# Interface review of a minibinder for SpoVG

The target is the bacterial putative septation protein SpoVG.

Target sequence: MEVTEVKVFPVQEDRLKAYVTITFDHCFVVRDLKVISGNNGLFVAMPSKKRKDGTYRDMAHPLNNETRQMIESKVLEEYQKEIQKKL

Starting binder sequence: HKKLILRVVRTLERLAKDPNEETALDAFYGMEYIAILGSDKDFKKAVMSLLDKLANSKDAYVRSRAYMVIIHVAENQ

Predicted complex (target, then binder):
Amino acid sequence: MEVTEVKVFPVQEDRLKAYVTITFDHCFVVRDLKVISGNNGLFVAMPSKKRKDGTYRDMAHPLNNETRQMIESKVLEEYQKEIQKKL
Amino acid sequence: HKKLILRVVRTLERLAKDPNEETALDAFYGMEYIAILGSDKDFKKAVMSLLDKLANSKDAYVRSRAYMVIIHVAENQ
Repeated sequence: MEVTEVKVFPVQEDRLKAYVTITFDHCFVVRDLKVISGNNGLFVAMPSKKRKDGTYRDMAHPLNNETRQMIESKVLEEYQKEIQKKL
Repeated sequence: HKKLILRVVRTLERLAKDPNEETALDAFYGMEYIAILGSDKDFKKAVMSLLDKLANSKDAYVRSRAYMVIIHVAENQ
């Protein structure tokens, strides 16, 4: 399974830096990932839904650390490219 | 009562660091549930203290998950 496209939509908010859409194997899309500014740098949050009780659940998530790191690396790489266009 | 809270908090901390991604996610969902919906103020405080500790973990995934739970709790107040 391979990330074949990353679309980054920067926003002007405090901790939320961008919304992200990724495509796997040219044939499956996941929307509403987010680039978040955390205490120790940027990280990628999976799309989540707020339940009626106020708690959240990921709508999609990796099953292992290798896949999570691959997704995060691809997303953050593309995020950096996107913000460099404005310099 | 305090002994039970301590046992649950220790268990949640161990599970949050579990190499199985779904086990770790379930631990963070449990912390979120207690912090937002729990009726016991001491339990909620203990879980928030654990979340603060995990947000300073050397493991980047543990840090980011803990941070998101803290944000979700703040959004429900």

Every structure and outcome here comes from computation, not from a laboratory measurement.

## Binder helix 2 along the target's D53 to H61 segment

The E32->L variant is predicted to bind the target far worse than the starting design. The binder's glutamate lies against target T55 and Y56 and hydrogen bonds to the Y56 backbone, whereas the mutant cannot be placed reliably on the target. A leucine side chain cannot make that bond, which may be part of the cost. The starting design remains the running best.

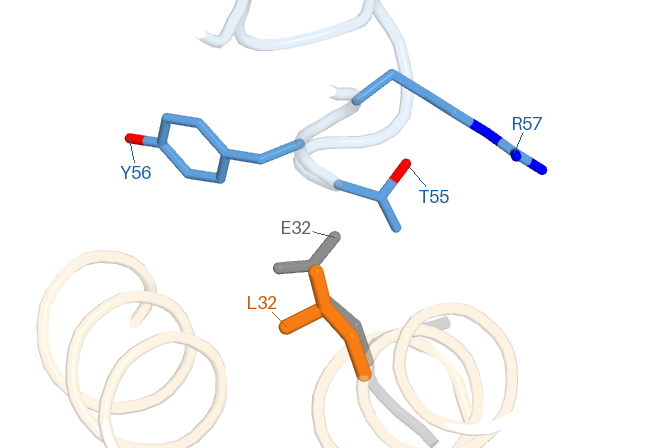
Binder E32->L is shown with target T55, Y56 and R57, with the old side chain in gray, the new one in orange and target residues in blue. These views use one predicted model apiece and draw its polar contacts as dashes; the text goes by what most predictions agree on, which may be fewer bonds.

For the Y33->L variant, the predicted strength of binding shrinks. The binder's tyrosine only grazes target D53 and T55, yet with leucine the binding arrangement becomes uncertain. Such light contacts do not explain the loss, and Y33 stays.

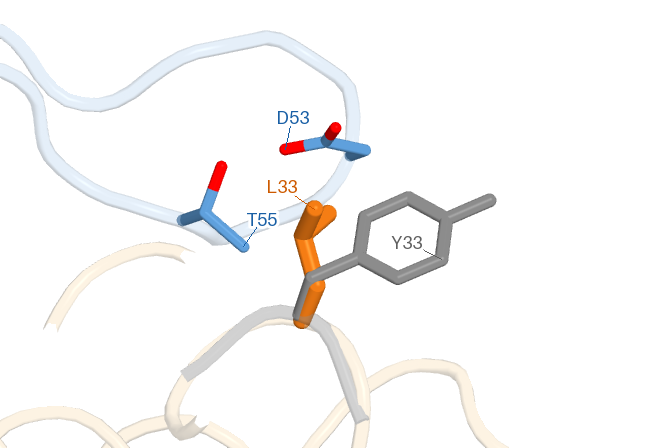
Binder Y33->L is shown beside target D53 and T55.

The L25->I replacement leaves modelled affinity for the target about as it is. Both side chains rest against target H61, so this contact appears to tolerate different branching at the same size. The running best keeps leucine.

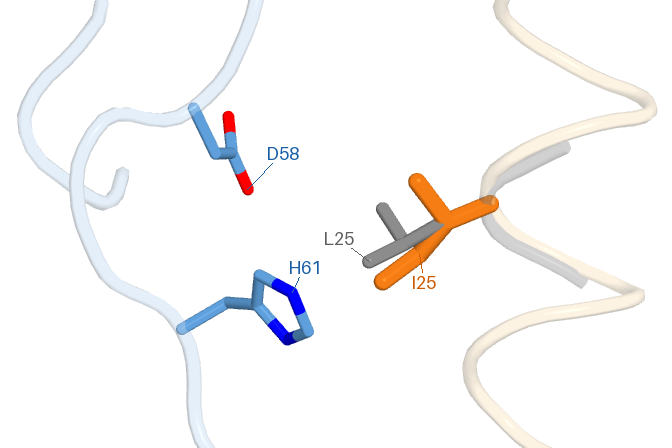
Binder L25->I is shown with target D58 and H61.

With I36->V introduced, the binder's computed affinity for the target holds steady. Valine is smaller but still reaches target T55, suggesting that the extra carbon of isoleucine adds little. The replacement is not carried forward.

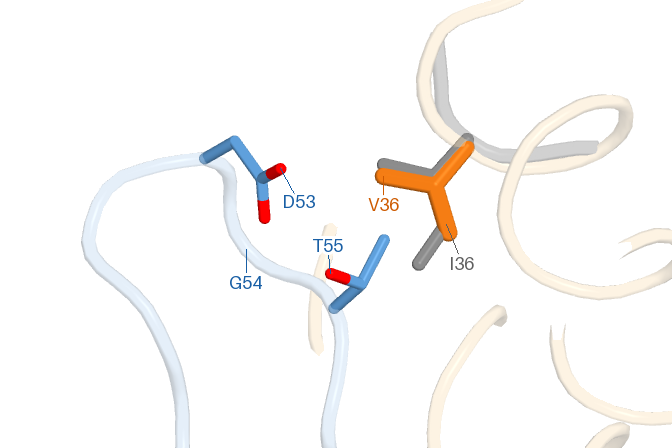
Binder I36->V is shown near target D53, G54 and T55.

## The start of binder helix 2 and the target's H61 to N64 loop

E21->L, compared with the running best, is predicted to enhance affinity for the target. The glutamate touches target L63 and forms a salt bridge with target R68. Leucine gives up that bridge but nestles against target P62, L63 and N64 in the loop and N65 and R68 in the following helix. Its backbone also hydrogen bonds to the backbone of target L63, while binder E22 loses its contact with that residue.

A likely reading is that a nonpolar side chain fits closely enough here to let the backbones pair, and that this outweighs the lost charge attraction. This mutant becomes the running best.

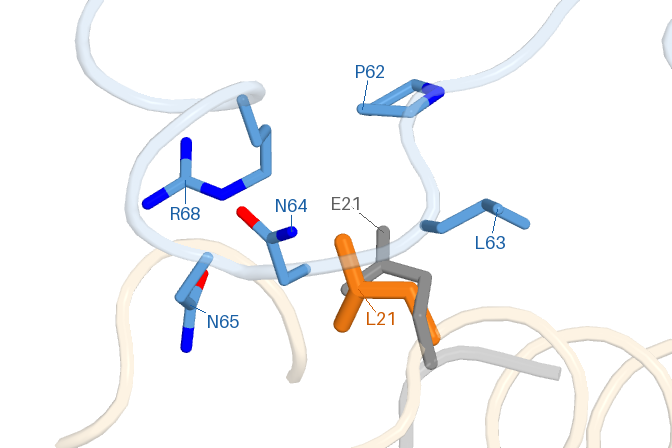
Binder E21->L is shown among target P62, L63, N64, N65 and R68.

Once L25->F is introduced, the design is expected to become a much weaker binder. In the running best, L25 sits against target D58 and H61, while phenylalanine meets target R57 and D58 and no longer H61. Nearby, binder Y29 loses its hydrogen bond to the target D58 backbone and instead touches and hydrogen bonds to target T55. The ring seems too bulky to preserve the local fit, and leucine is retained.

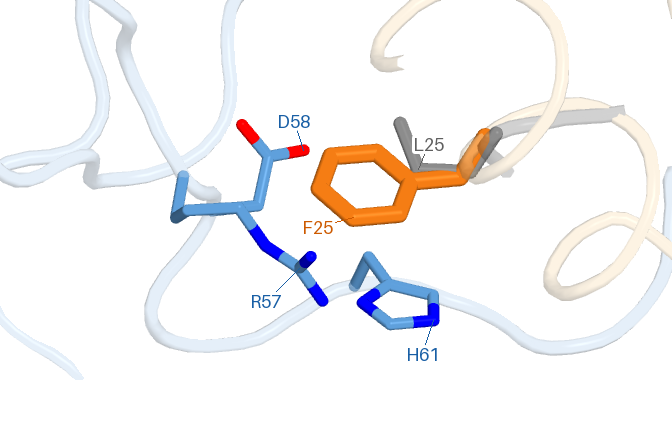
Binder L25->F is shown with target R57, D58 and H61.

The L21->T variant is modelled as binding the target worse than the running best. Threonine still touches target L63, but loses the backbone hydrogen bond and the contacts with target P62, N64, N65 and R68. Like leucine, it is uncharged, so removing the original negative charge is apparently not enough to produce leucine's fit. Nonpolar reach probably matters too, and L21 stays.

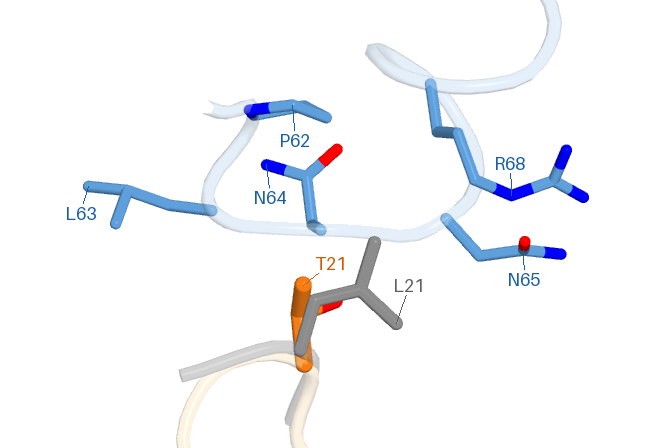
Binder L21->T is shown among target P62, L63, N64, N65 and R68.

For the E22->Y variant, computed binding strength drops. The glutamate in the running best hydrogen bonds to target H61, whereas tyrosine leans on target H61 and L63 without that bond. The added aromatic surface seems a poor exchange for the polar interaction, so E22 is kept.

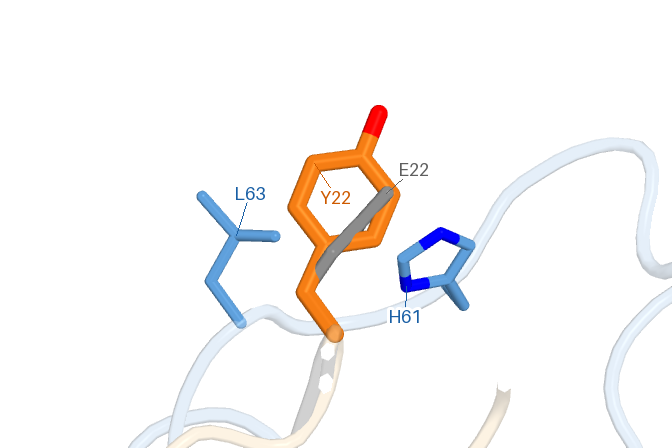
Binder E22->Y is shown beside target H61 and L63.

## Binder helix 4 at target Y56

The H72->R replacement leaves predicted affinity essentially unchanged. Arginine keeps the histidine's contact with target Y56 and adds a hydrogen bond to target S48. The cost of ordering a long, flexible side chain may offset the new bond. Histidine remains in the running best.

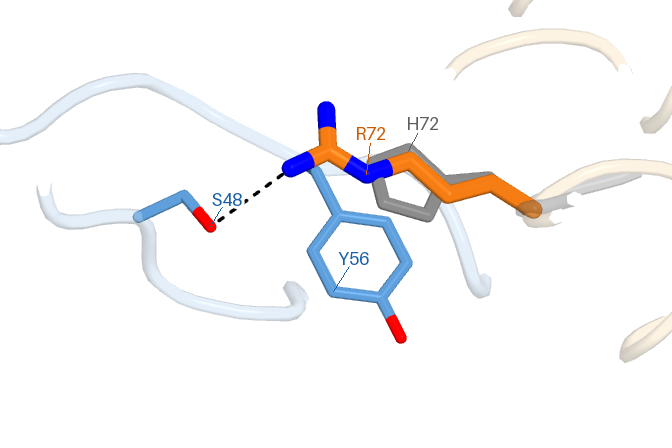
Binder H72->R is shown with target S48 and Y56.

## The binder loop before helix 2

With N20->M introduced, the binder's modelled affinity stays level. Asparagine only brushes target L63, and methionine finds no lasting partner on the target. The backbone hydrogen bond between binder L21 and target L63 also disappears with no clear penalty, which suggests that leucine's advantage owes more to its side chain than to that bond. N20 is kept.

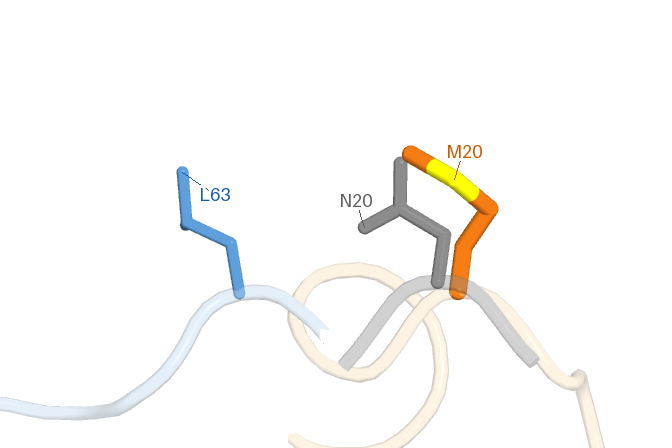
Binder N20->M is shown near target L63.

## Binder helix 4 and target K50, Y56 and D58

R65->N, compared with the running best, is predicted to reduce affinity for the target. The binder's arginine forms a salt bridge with target D58, while the shorter, neutral asparagine makes no stable contact. Elsewhere, binder M68 trades its contact with target I36 for one with target A45, and binder L21 loses its backbone bond to target L63. The salt bridge plausibly helps position the binder as a whole, and R65 stays.

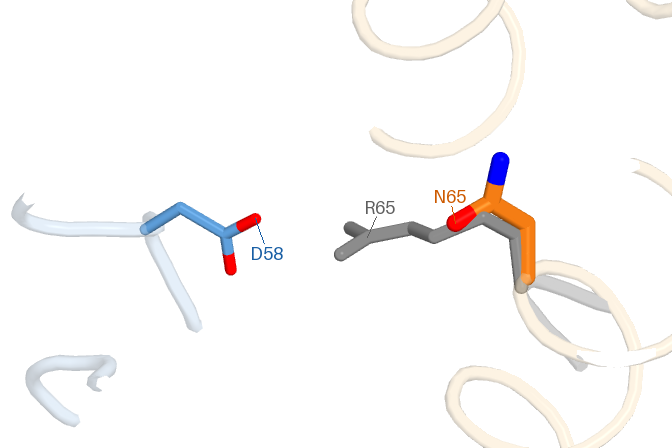
Binder R65->N is shown opposite target D58.

Once E75->D is introduced, the design becomes a tighter binder in the prediction. Aspartate preserves the glutamate's hydrogen bond to target Y56 and adds a salt bridge with target K50. Since the charge is unchanged, the gain probably comes from geometry, with the shorter side chain holding its carboxylate where both partners can reach it. The running best now carries E21->L + E75->D.

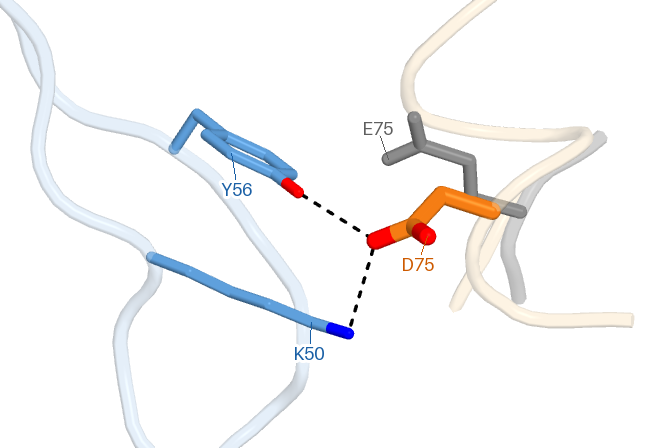
Binder E75->D is shown with target K50 and Y56.

## Binder helix 2 at the target's Y56 backbone

The E32->V variant is predicted to bind the target far worse than the running best. Valine's side chain cannot reproduce the glutamate's hydrogen bond to the target Y56 backbone. As with leucine here, no dependable bound arrangement emerges, so there are no new contacts to compare. The replacement is dropped.

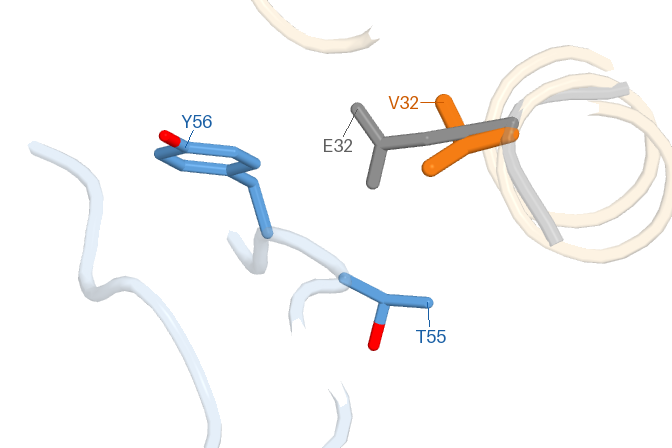
Binder E32->V is shown beside target T55 and Y56.

For the E32->G variant, the expected strength of binding declines. Glycine loses the glutamate's hold on target T55 and Y56, and other contacts shift. Binder I36, L37 and M68 gain contacts with target G54, T55 and A45, respectively. Binder L21 leaves target P62, and binder R63 loses a hydrogen bond to target N40.

Leucine, valine and glycine all lack the carboxylate, which probably explains why each falls behind. The larger losses with leucine and valine may reflect the added cost of placing nonpolar bulk against a polar backbone. E32 stays.

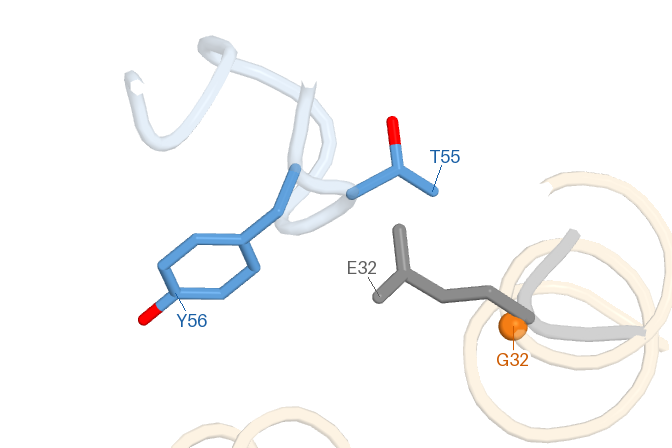
Binder E32->G is shown beside target T55 and Y56.

## Binder helix 4 around target F43 and R15

The M68->S replacement weakens computed affinity for the target. Methionine lies across the hydrophobic side chains of target I36 and F43, while serine only skims F43. Binder L21 also loses contact with target R68, and binder R63 loses its hydrogen bond to target N40. Serine is probably too small and polar to cover this patch, so M68 is retained.

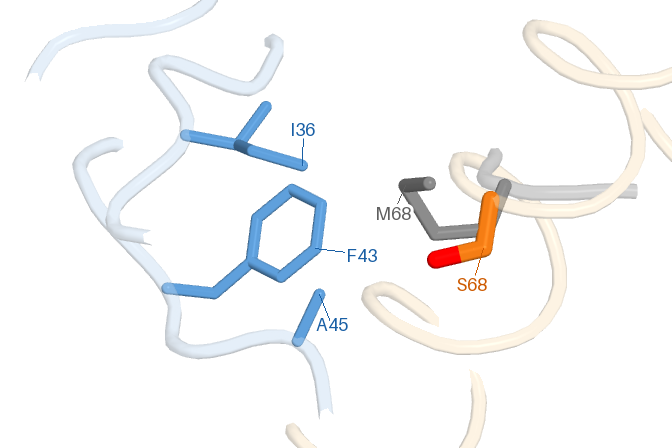
Binder M68->S is shown with target I36, F43 and A45.

With I71->S introduced, the binder's predicted affinity holds steady. Isoleucine makes only glancing contact with target R15, and serine has no consistent contact. Unlike binder position 68, this site seems peripheral enough to lose hydrophobic bulk at little cost. The running best keeps I71.

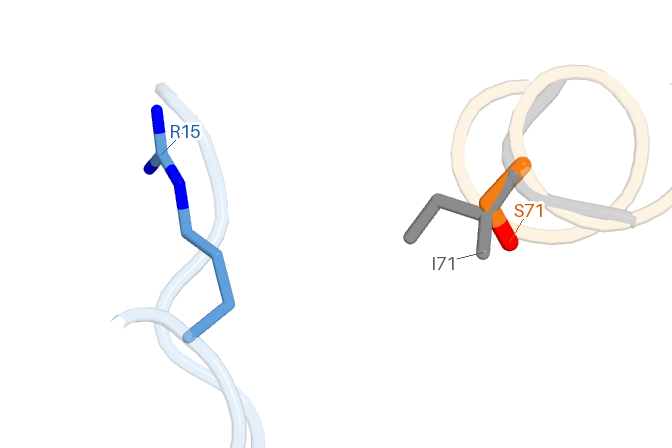
Binder I71->S is shown near target R15.

S64->D, compared with the running best, is predicted to enhance affinity for the target. Serine and aspartate both sit against target F43. Aspartate also brings its negative charge close to that of target E72, and binder R63 loses its hydrogen bond to target N40. Both changes would normally be unfavorable, so the contacts do not explain the gain. The replacement is carried forward.

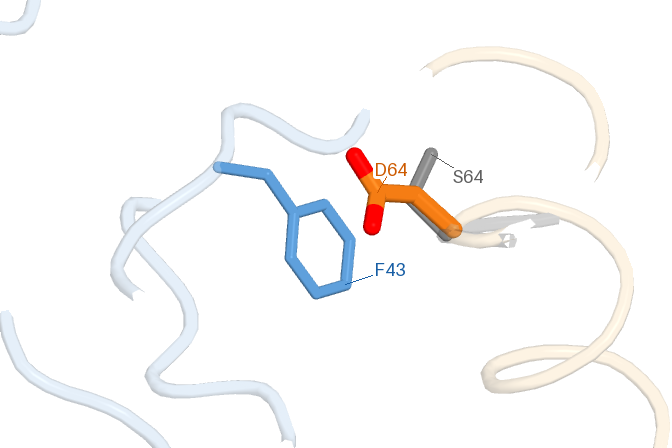
Binder S64->D is shown against target F43.

## The whole interface

The best design overall carries E21->L + S64->D + E75->D. It is predicted to bind far better than the starting design, and its interface is modelled with confidence.

Final binder sequence: HKKLILRVVRTLERLAKDPNLETALDAFYGMEYIAILGSDKDFKKAVMSLLDKLANSKDAYVRDRAYMVIIHVADNQ

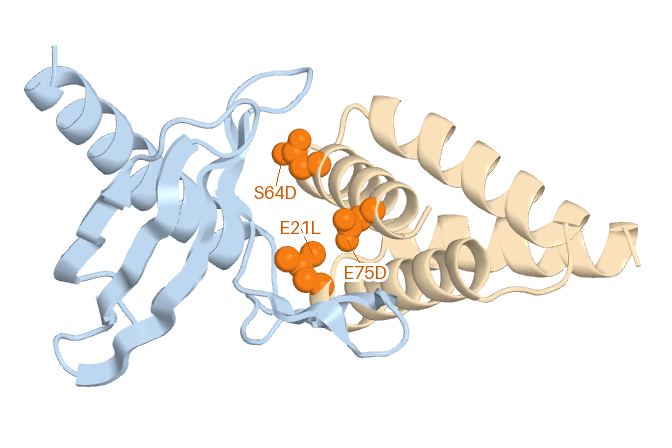
The final complex is shown with the target in pale blue, the binder in pale orange and the side chains that differ from the start as orange spheres.

On binder helix 2, the predictions favor leucine at position 21, where its nonpolar side chain fits around target L63, and glutamate at position 32. In the final design, E32 both hydrogen bonds to the target Y56 backbone and forms a salt bridge with target R57. Binder position 25 suits a medium aliphatic side chain, either leucine or isoleucine. Binder E22 and Y33 each fare better than the alternative tried, though the reason for Y33 is unclear.

On binder helix 4, the predictions favor a long, positive R65 opposite target D58, a hydrophobic M68 over target I36 and F43, and a short, acidic D75 by target K50 and Y56. They also favor binder D64, without an evident structural reason. Binder Y29, Y67 and N76 supply further hydrogen bonds, but their importance is untested. Binder positions 20, 36, 71 and 72 each tolerate the replacement tried, with no clear predicted gain.

The predictions argue most strongly against an aliphatic side chain at binder position 32 and a bulky ring at 25. They also disfavor glycine at 32, leucine at 33, tyrosine at 22, and short polar side chains at 21, 65 and 68, where the target appears to need greater reach along with the matching chemistry.